Target, a thioredoxin family protein: MATLTLISKPDCHLCDVAREIVETVVADLPEGAVDIEERSIADDPALYAQWWEKIPVVLIDDRLHAHWRLSADRLRVALTQEAAE

Starting nanobody (VHH): EVQLLESGGGEVQPGGSLRLSCAASGFDFGDLSSSWYRQAPGKQREWVSIISSKGITTYAESVKGRFTISRDNAKNTLYLQMSSLRAEDTAVYYCAREEWKPIGKKRRLKRYWGQGTLVTVKP

The site comprised an acidic helical face of the target (Asp16 to Asp28), the following loop and a strand (Asp35 to Arg39). The binder's CDR2 and framework lay against the helix. In CDR3, Trp100 spanned helix and strand, while Arg107 and Leu109 paired with the strand backbone. Numbering is sequential along each chain. All structures and binding effects described here were computed, and none was measured. Each mutant was built from and compared with the best design so far, the incumbent.

The first mutant combined K54Y and R108G, and predicted binding was reduced. In CDR2, Lys54 had rested against target Glu20, whereas tyrosine lay against target Asp16 and hydrogen-bonded to it. In CDR3, glycine removed the salt bridge to target Asp35, a loss that may have outweighed the new bond.

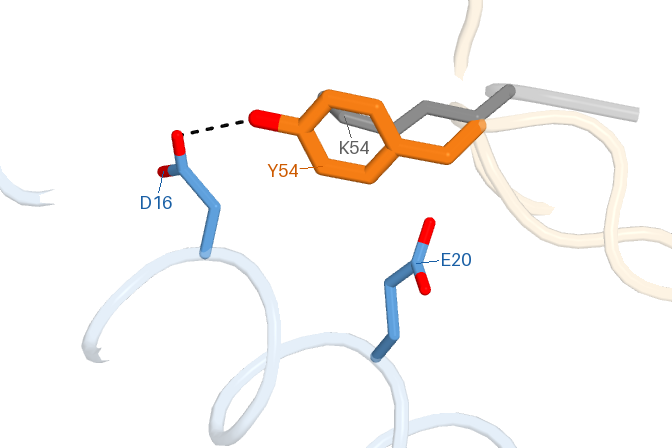
K54Y near target Asp16 and Glu20, with the old side chain gray, the new one orange and target residues blue. Dashes in these pictures mark polar contacts in a single prediction; some don't hold up in repeat predictions, and the text doesn't count them.

With S53K, W100Y and R108S, the modelled interface deteriorated sharply. No reliable pose emerged, so the new contacts were unknown. Ser53 had only grazed target Glu20, but Trp100 had touched target Arg19 and Ile36 to Glu38 and hydrogen-bonded to Glu23. A smaller ring may have failed to span that surface, and Ser108 could not replace the salt bridge to target Asp35.

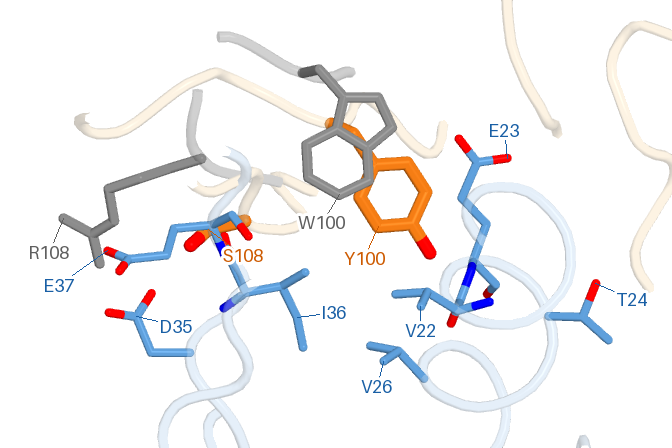
W100Y and R108S laid onto the earlier pose, near target Glu23, Asp35, Ile36 and Glu37.

The CDR3 mutations K106H, R107Q and L109Y greatly reduced predicted binding. Backbone pairing survived, and Tyr109 reached beyond target Ile36 to Glu23 and Val26. However, His106 and Gln107 gave up the salt bridges to target Glu37 and Glu38, respectively. Removing two positive charges beside an acidic strand was a plausible cause, although the bulkier tyrosine may also have contributed.

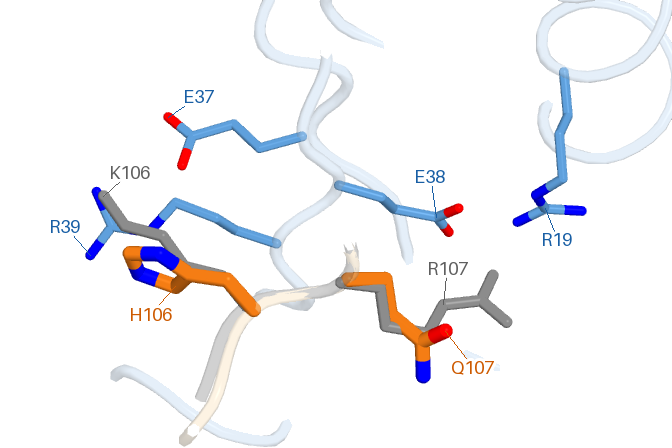
R107Q and K106H with target Arg19, Glu37, Glu38 and Arg39.

K106S with R108K improved the modelled interface, and this mutant became the incumbent. Ser106 lost the salt bridge to target Glu37 but stayed against Arg39. Lys108 kept the bridge to target Asp35 and added contact with Glu37, while binder Leu109 gained contact with target Glu23. Taking a positive charge away from target Arg39 may have helped, but neither mutation was tested alone.

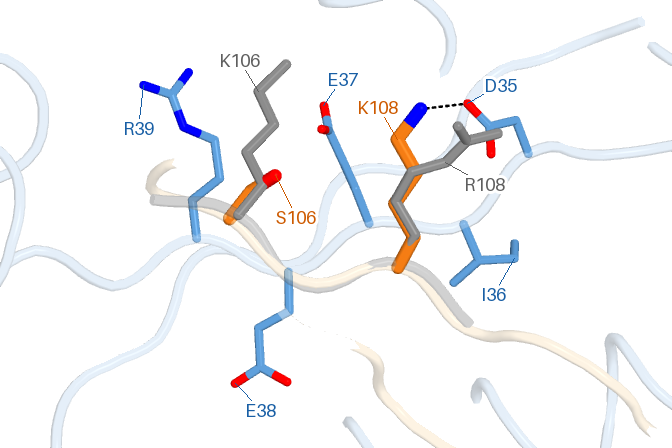
K106S and R108K along the target strand from Asp35 to Arg39.

The combination of K54Y, R107D and K108Y left predicted binding much reduced, and the complex could not be modelled with confidence. Arg107 and Lys108 had formed salt bridges with target Glu38 and Asp35. Reversing one charge and removing the other probably made CDR3 a poor match for the acidic strand.

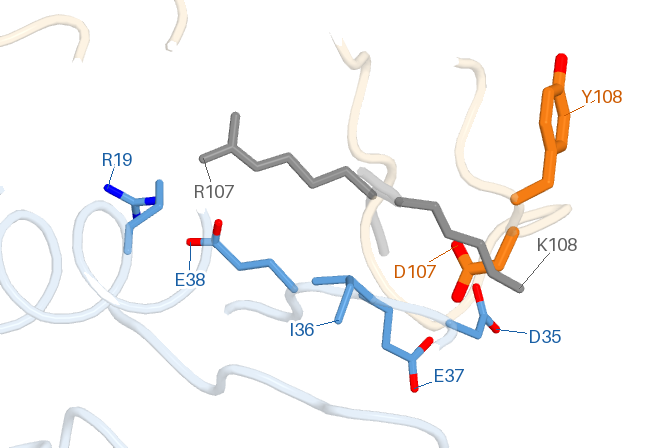
R107D and K108Y laid onto the earlier pose, near target Arg19, Asp35 and Glu38.

When W100H was paired with L109M, the modelled interface deteriorated severely, leaving no dependable pose. Both original side chains had lain against target Glu23 and Ile36. Histidine offers much less surface than tryptophan, and methionine is more flexible than leucine, so this shared patch may have loosened.

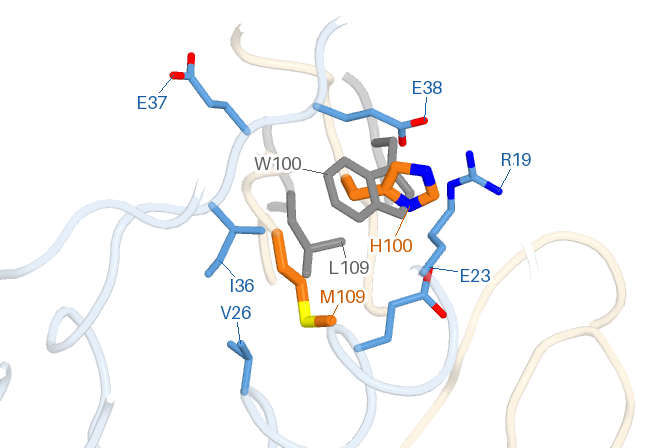
W100H and L109M laid onto the earlier pose, near target Arg19, Glu23 and Ile36.

In CDR2, I50W and S52N reduced predicted binding. Ile50 had contacted target Thr24, and tryptophan extended this to Glu23 and Ala27. Asn52, however, lost the hydrogen bond that serine made to target Glu20 in the incumbent, and binder Leu109 lost contact with target Glu23. The wider coverage and a new salt bridge from Lys54 to target Glu20 apparently did not compensate.

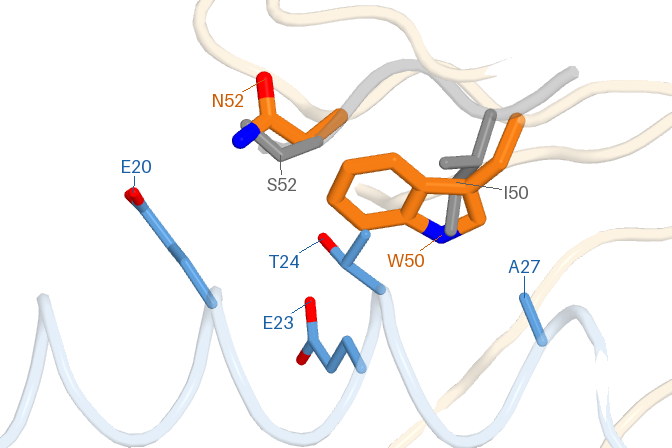
I50W and S52N facing target Glu20, Glu23, Thr24 and Ala27.

In the same loop, S52T and K54F improved predicted binding, and both were carried forward. Threonine preserved the hydrogen bond to target Glu20. Where lysine had touched only that residue, Phe54 also covered target Asp16, and both its backbone and binder Ser53 now hydrogen-bonded to Glu20. This fuller set of bonds around one carboxylate may explain the gain, which came despite the loss of a hydrogen bond from binder Trp113 to target Glu31.

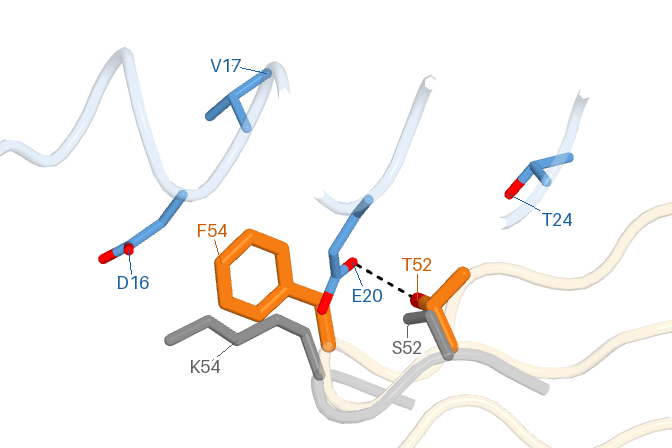
K54F and S52T facing target Asp16, Val17, Glu20 and Thr24.

After T58F and R107M, the modelled interface deteriorated markedly. Phe58 in CDR2 touched target Thr24, as threonine had. Met107 kept the backbone bond to target Glu38 but lost the salt bridge, and binder Phe54 lost its backbone bond to target Glu20. The salt bridge was probably worth more than relief from the like charge of target Arg19, although T58F could have shared responsibility.

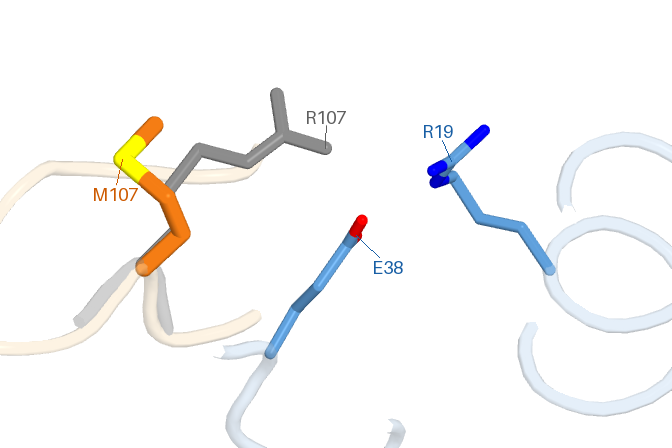
R107M with target Arg19 and Glu38.

For the CDR3 mutant carrying L109T and R111G, predicted binding was greatly reduced, and the binder could not be placed reliably. Leu109 had nestled against target Glu23 and Ile36, and Arg111 had hydrogen-bonded to the backbone of target Val26. Shortening both side chains presumably removed nonpolar packing and a polar anchor together.

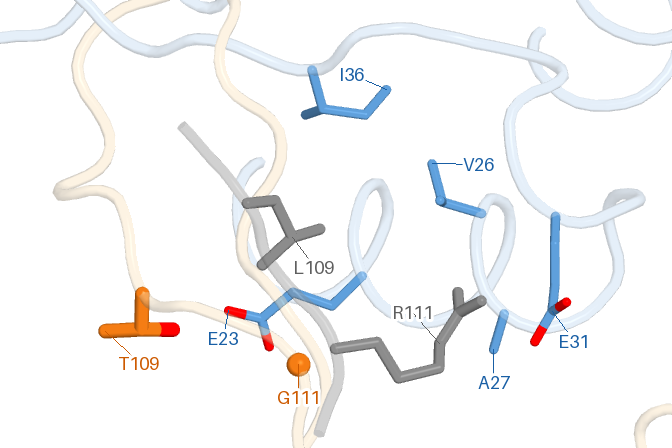
L109T and R111G laid onto the earlier pose, near target Glu23, Val26 and Ile36.

S53E and S106V left predicted binding essentially unchanged, so the incumbent stood. Glu53 hydrogen-bonded to target Glu20 through its backbone but brought a like charge close to it. Val106 touched target Glu37 as well as Arg39, and binder Lys108 gained a salt bridge to Glu37. Gains on the strand may have offset repulsion at the helix.

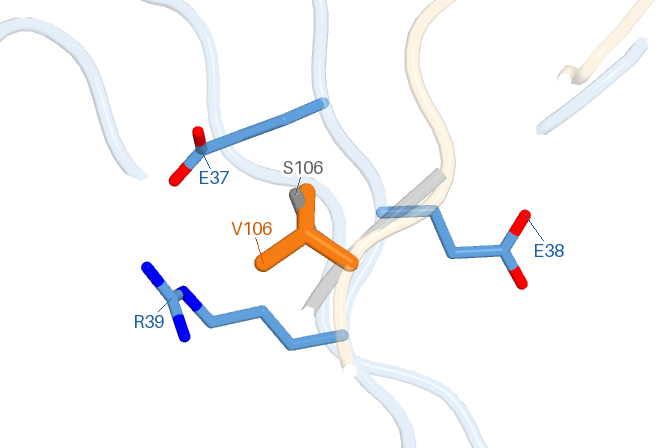
S106V beside target Glu37, Glu38 and Arg39.

Introducing I50Y and K105E made the modelled interface deteriorate substantially. Tyr50 spread from target Thr24 to Glu23 and Ala27 and hydrogen-bonded to Glu23, but binder Ser33 and Thr58 lost their packing against the helix. Position 105 in CDR3 only brushed the target before and after. The ring may have displaced its neighbours, or the added negative charge may have been unfavorable near an acidic surface.

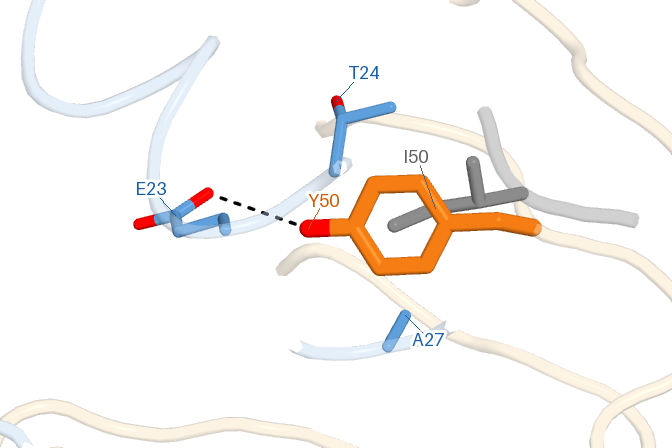
I50Y facing target Glu23, Thr24 and Ala27.

With S34M, E98M and K110E, the modelled interface held about level, and the mutant was not retained. In CDR3, Glu98 had sat near the like charge of target Glu23, whereas methionine packed against Glu23, Val26 and Ala27. Binder positions 34 (CDR1) and 110 (CDR3) made no persistent target contact in either form. The contacts did not explain why the extra packing brought no gain.

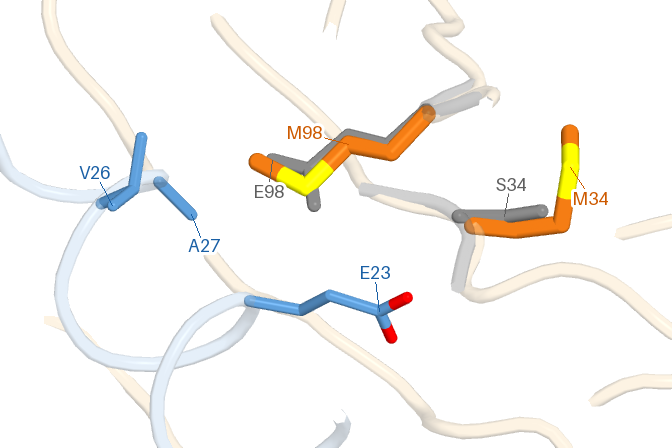
E98M and S34M with target Glu23, Val26 and Ala27.

F54K, E98D and L109N together reduced predicted binding steeply. Lys54 formed a salt bridge with target Asp16, but binder positions 53 and 54 both lost their hydrogen bonds to target Glu20. The shorter Asp98 made no lasting contact. Asn109 retained its contacts with target Ile36 but no longer reached Glu23. A looser hold on the helix and a polar group in leucine's place were both plausible causes.

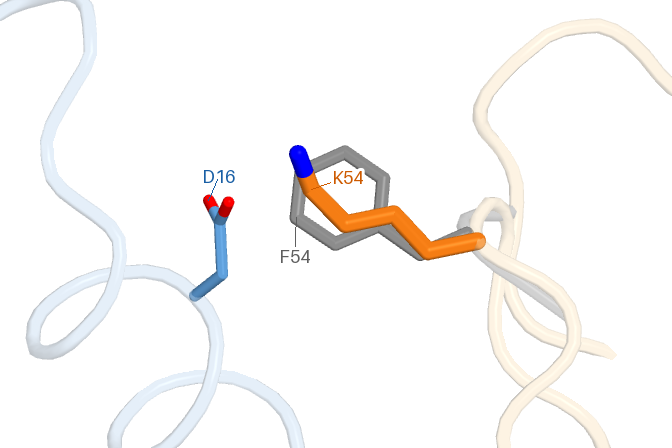
F54K near target Asp16, with the old binder laid onto the new pose.

Under W100Y and S106E, the modelled interface deteriorated drastically, and no trustworthy pose was found. Ser106 had rested against target Arg39, but a glutamate there could also have met the nearby Glu37. As with the earlier replacements of Trp100, the result suggested that a smaller aromatic ring could not join helix and strand, although each had accompanying mutations.

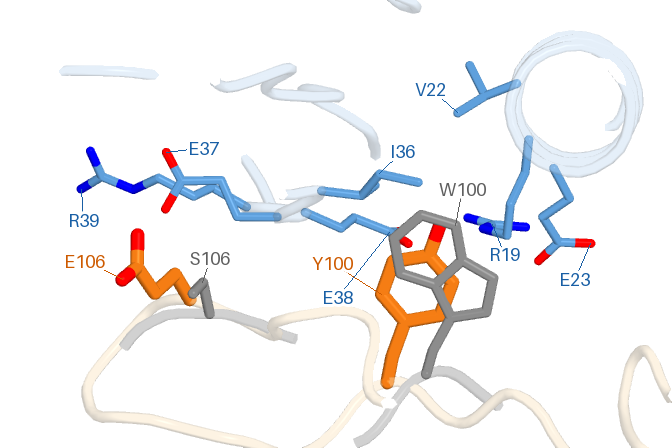
W100Y and S106E with target Arg19, Glu23 and Ile36 to Arg39.

F54H with E98V produced no appreciable change in predicted binding, and neither was kept. His54 lost contact with target Asp16 but retained the backbone bond to Glu20 and added another hydrogen bond to it. Val98 replaced the like-charge approach to target Glu23 with packing, while binder Trp113 lost contact with target Glu31. These exchanges may have roughly cancelled.

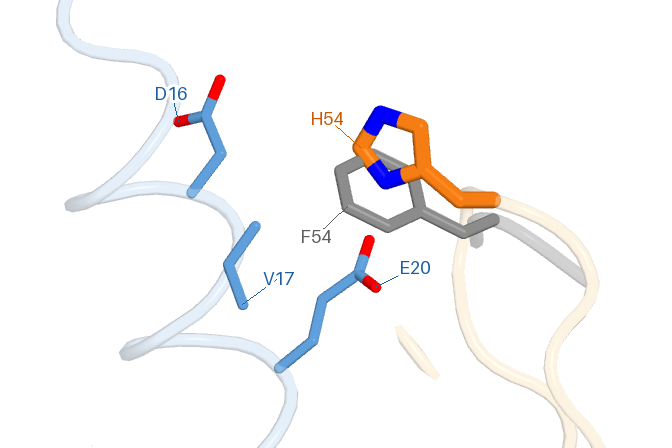
F54H near target Asp16, Val17 and Glu20.

For F54L, E98M and K108R, predicted binding was about the same, and the incumbent remained. Leu54 kept its packing and backbone bond to target Glu20 but did not reach Asp16. Met98 again covered target Glu23, Val26 and Ala27, and Arg108 bridged to target Glu37 as well as Asp35. Position 108 thus appeared to accept either basic residue, and position 54 several uncharged ones.

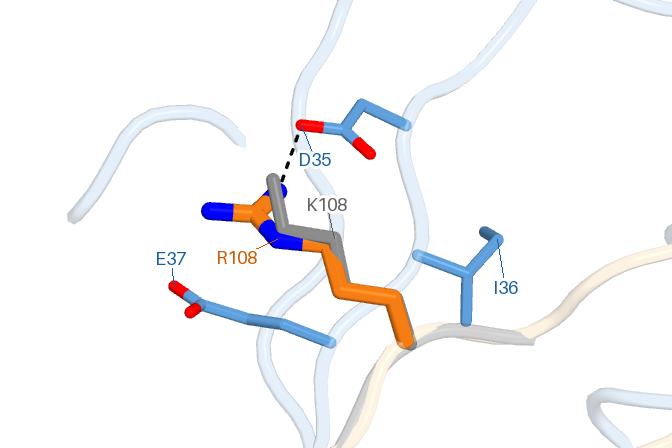
K108R beside target Asp35, Ile36 and Glu37.

With I56S, E98M and K101V, the modelled interface improved, and the mutant became the incumbent. Met98 exchanged the like charge near target Glu23 for packing against Glu23, Val26 and Ala27. Binder Arg111 gained hydrogen bonds to the backbone of target Ala27 and Leu29, plus contact with Glu31. Position 56 in CDR2 still only grazed target Glu20, and position 101 in CDR3 had no stable contact before or after. Because E98M had also appeared in two neutral mutants, the gain could not be assigned to it alone.

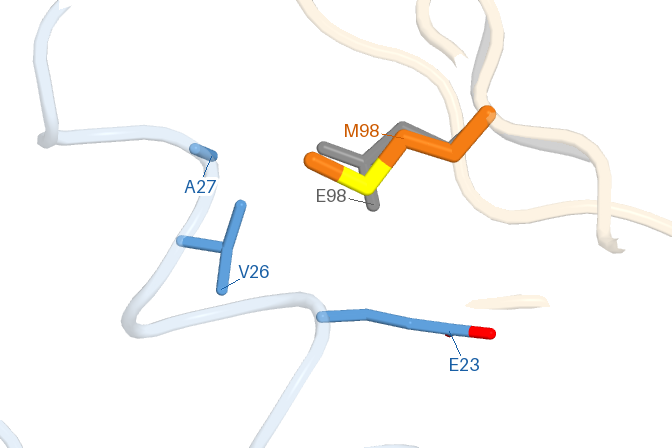
E98M facing target Glu23, Val26 and Ala27.

This last mutant was the best design overall. It carried S52T, K54F, I56S, E98M, K101V, K106S and R108K. Its interface was modelled with confidence, and predicted binding was greatly improved over the start.

Final nanobody: EVQLLESGGGEVQPGGSLRLSCAASGFDFGDLSSSWYRQAPGKQREWVSIITSFGSTTYAESVKGRFTISRDNAKNTLYLQMSSLRAEDTAVYYCARMEWVPIGKSRKLKRYWGQGTLVTVKP

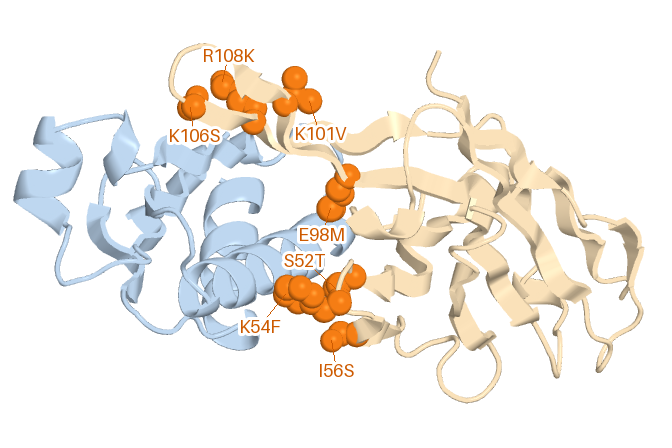
The whole final complex, with the target pale blue, the binder pale orange and side chains that differ from the start as orange spheres.

Since every mutant carried several mutations, the preferences at single positions remain inferences. In the binder's CDR3, the predictions favored tryptophan at 100 to span helix and strand, and leucine at 109 against target Ile36. They also favored positive charge along the strand, with arginine at 107 for target Glu38 and lysine or arginine at 108 for target Asp35. Position 106 did well with a small uncharged residue, 98 accepted a nonpolar one, and Arg111 supplied hydrogen bonds to the target backbone at the end of the helix.

In CDR2, the predictions favored small hydroxyl side chains at 52 and 53 around target Glu20, with phenylalanine at 54, where histidine and leucine were also tolerated. They argued against aromatic rings at 50 or 58 over target Thr24, smaller rings at 100, replacing Leu109, truncating Arg111 and removing the positive charge at 107 or 108. Added contacts alone did not ensure better predicted binding, particularly when they came at the expense of these anchors.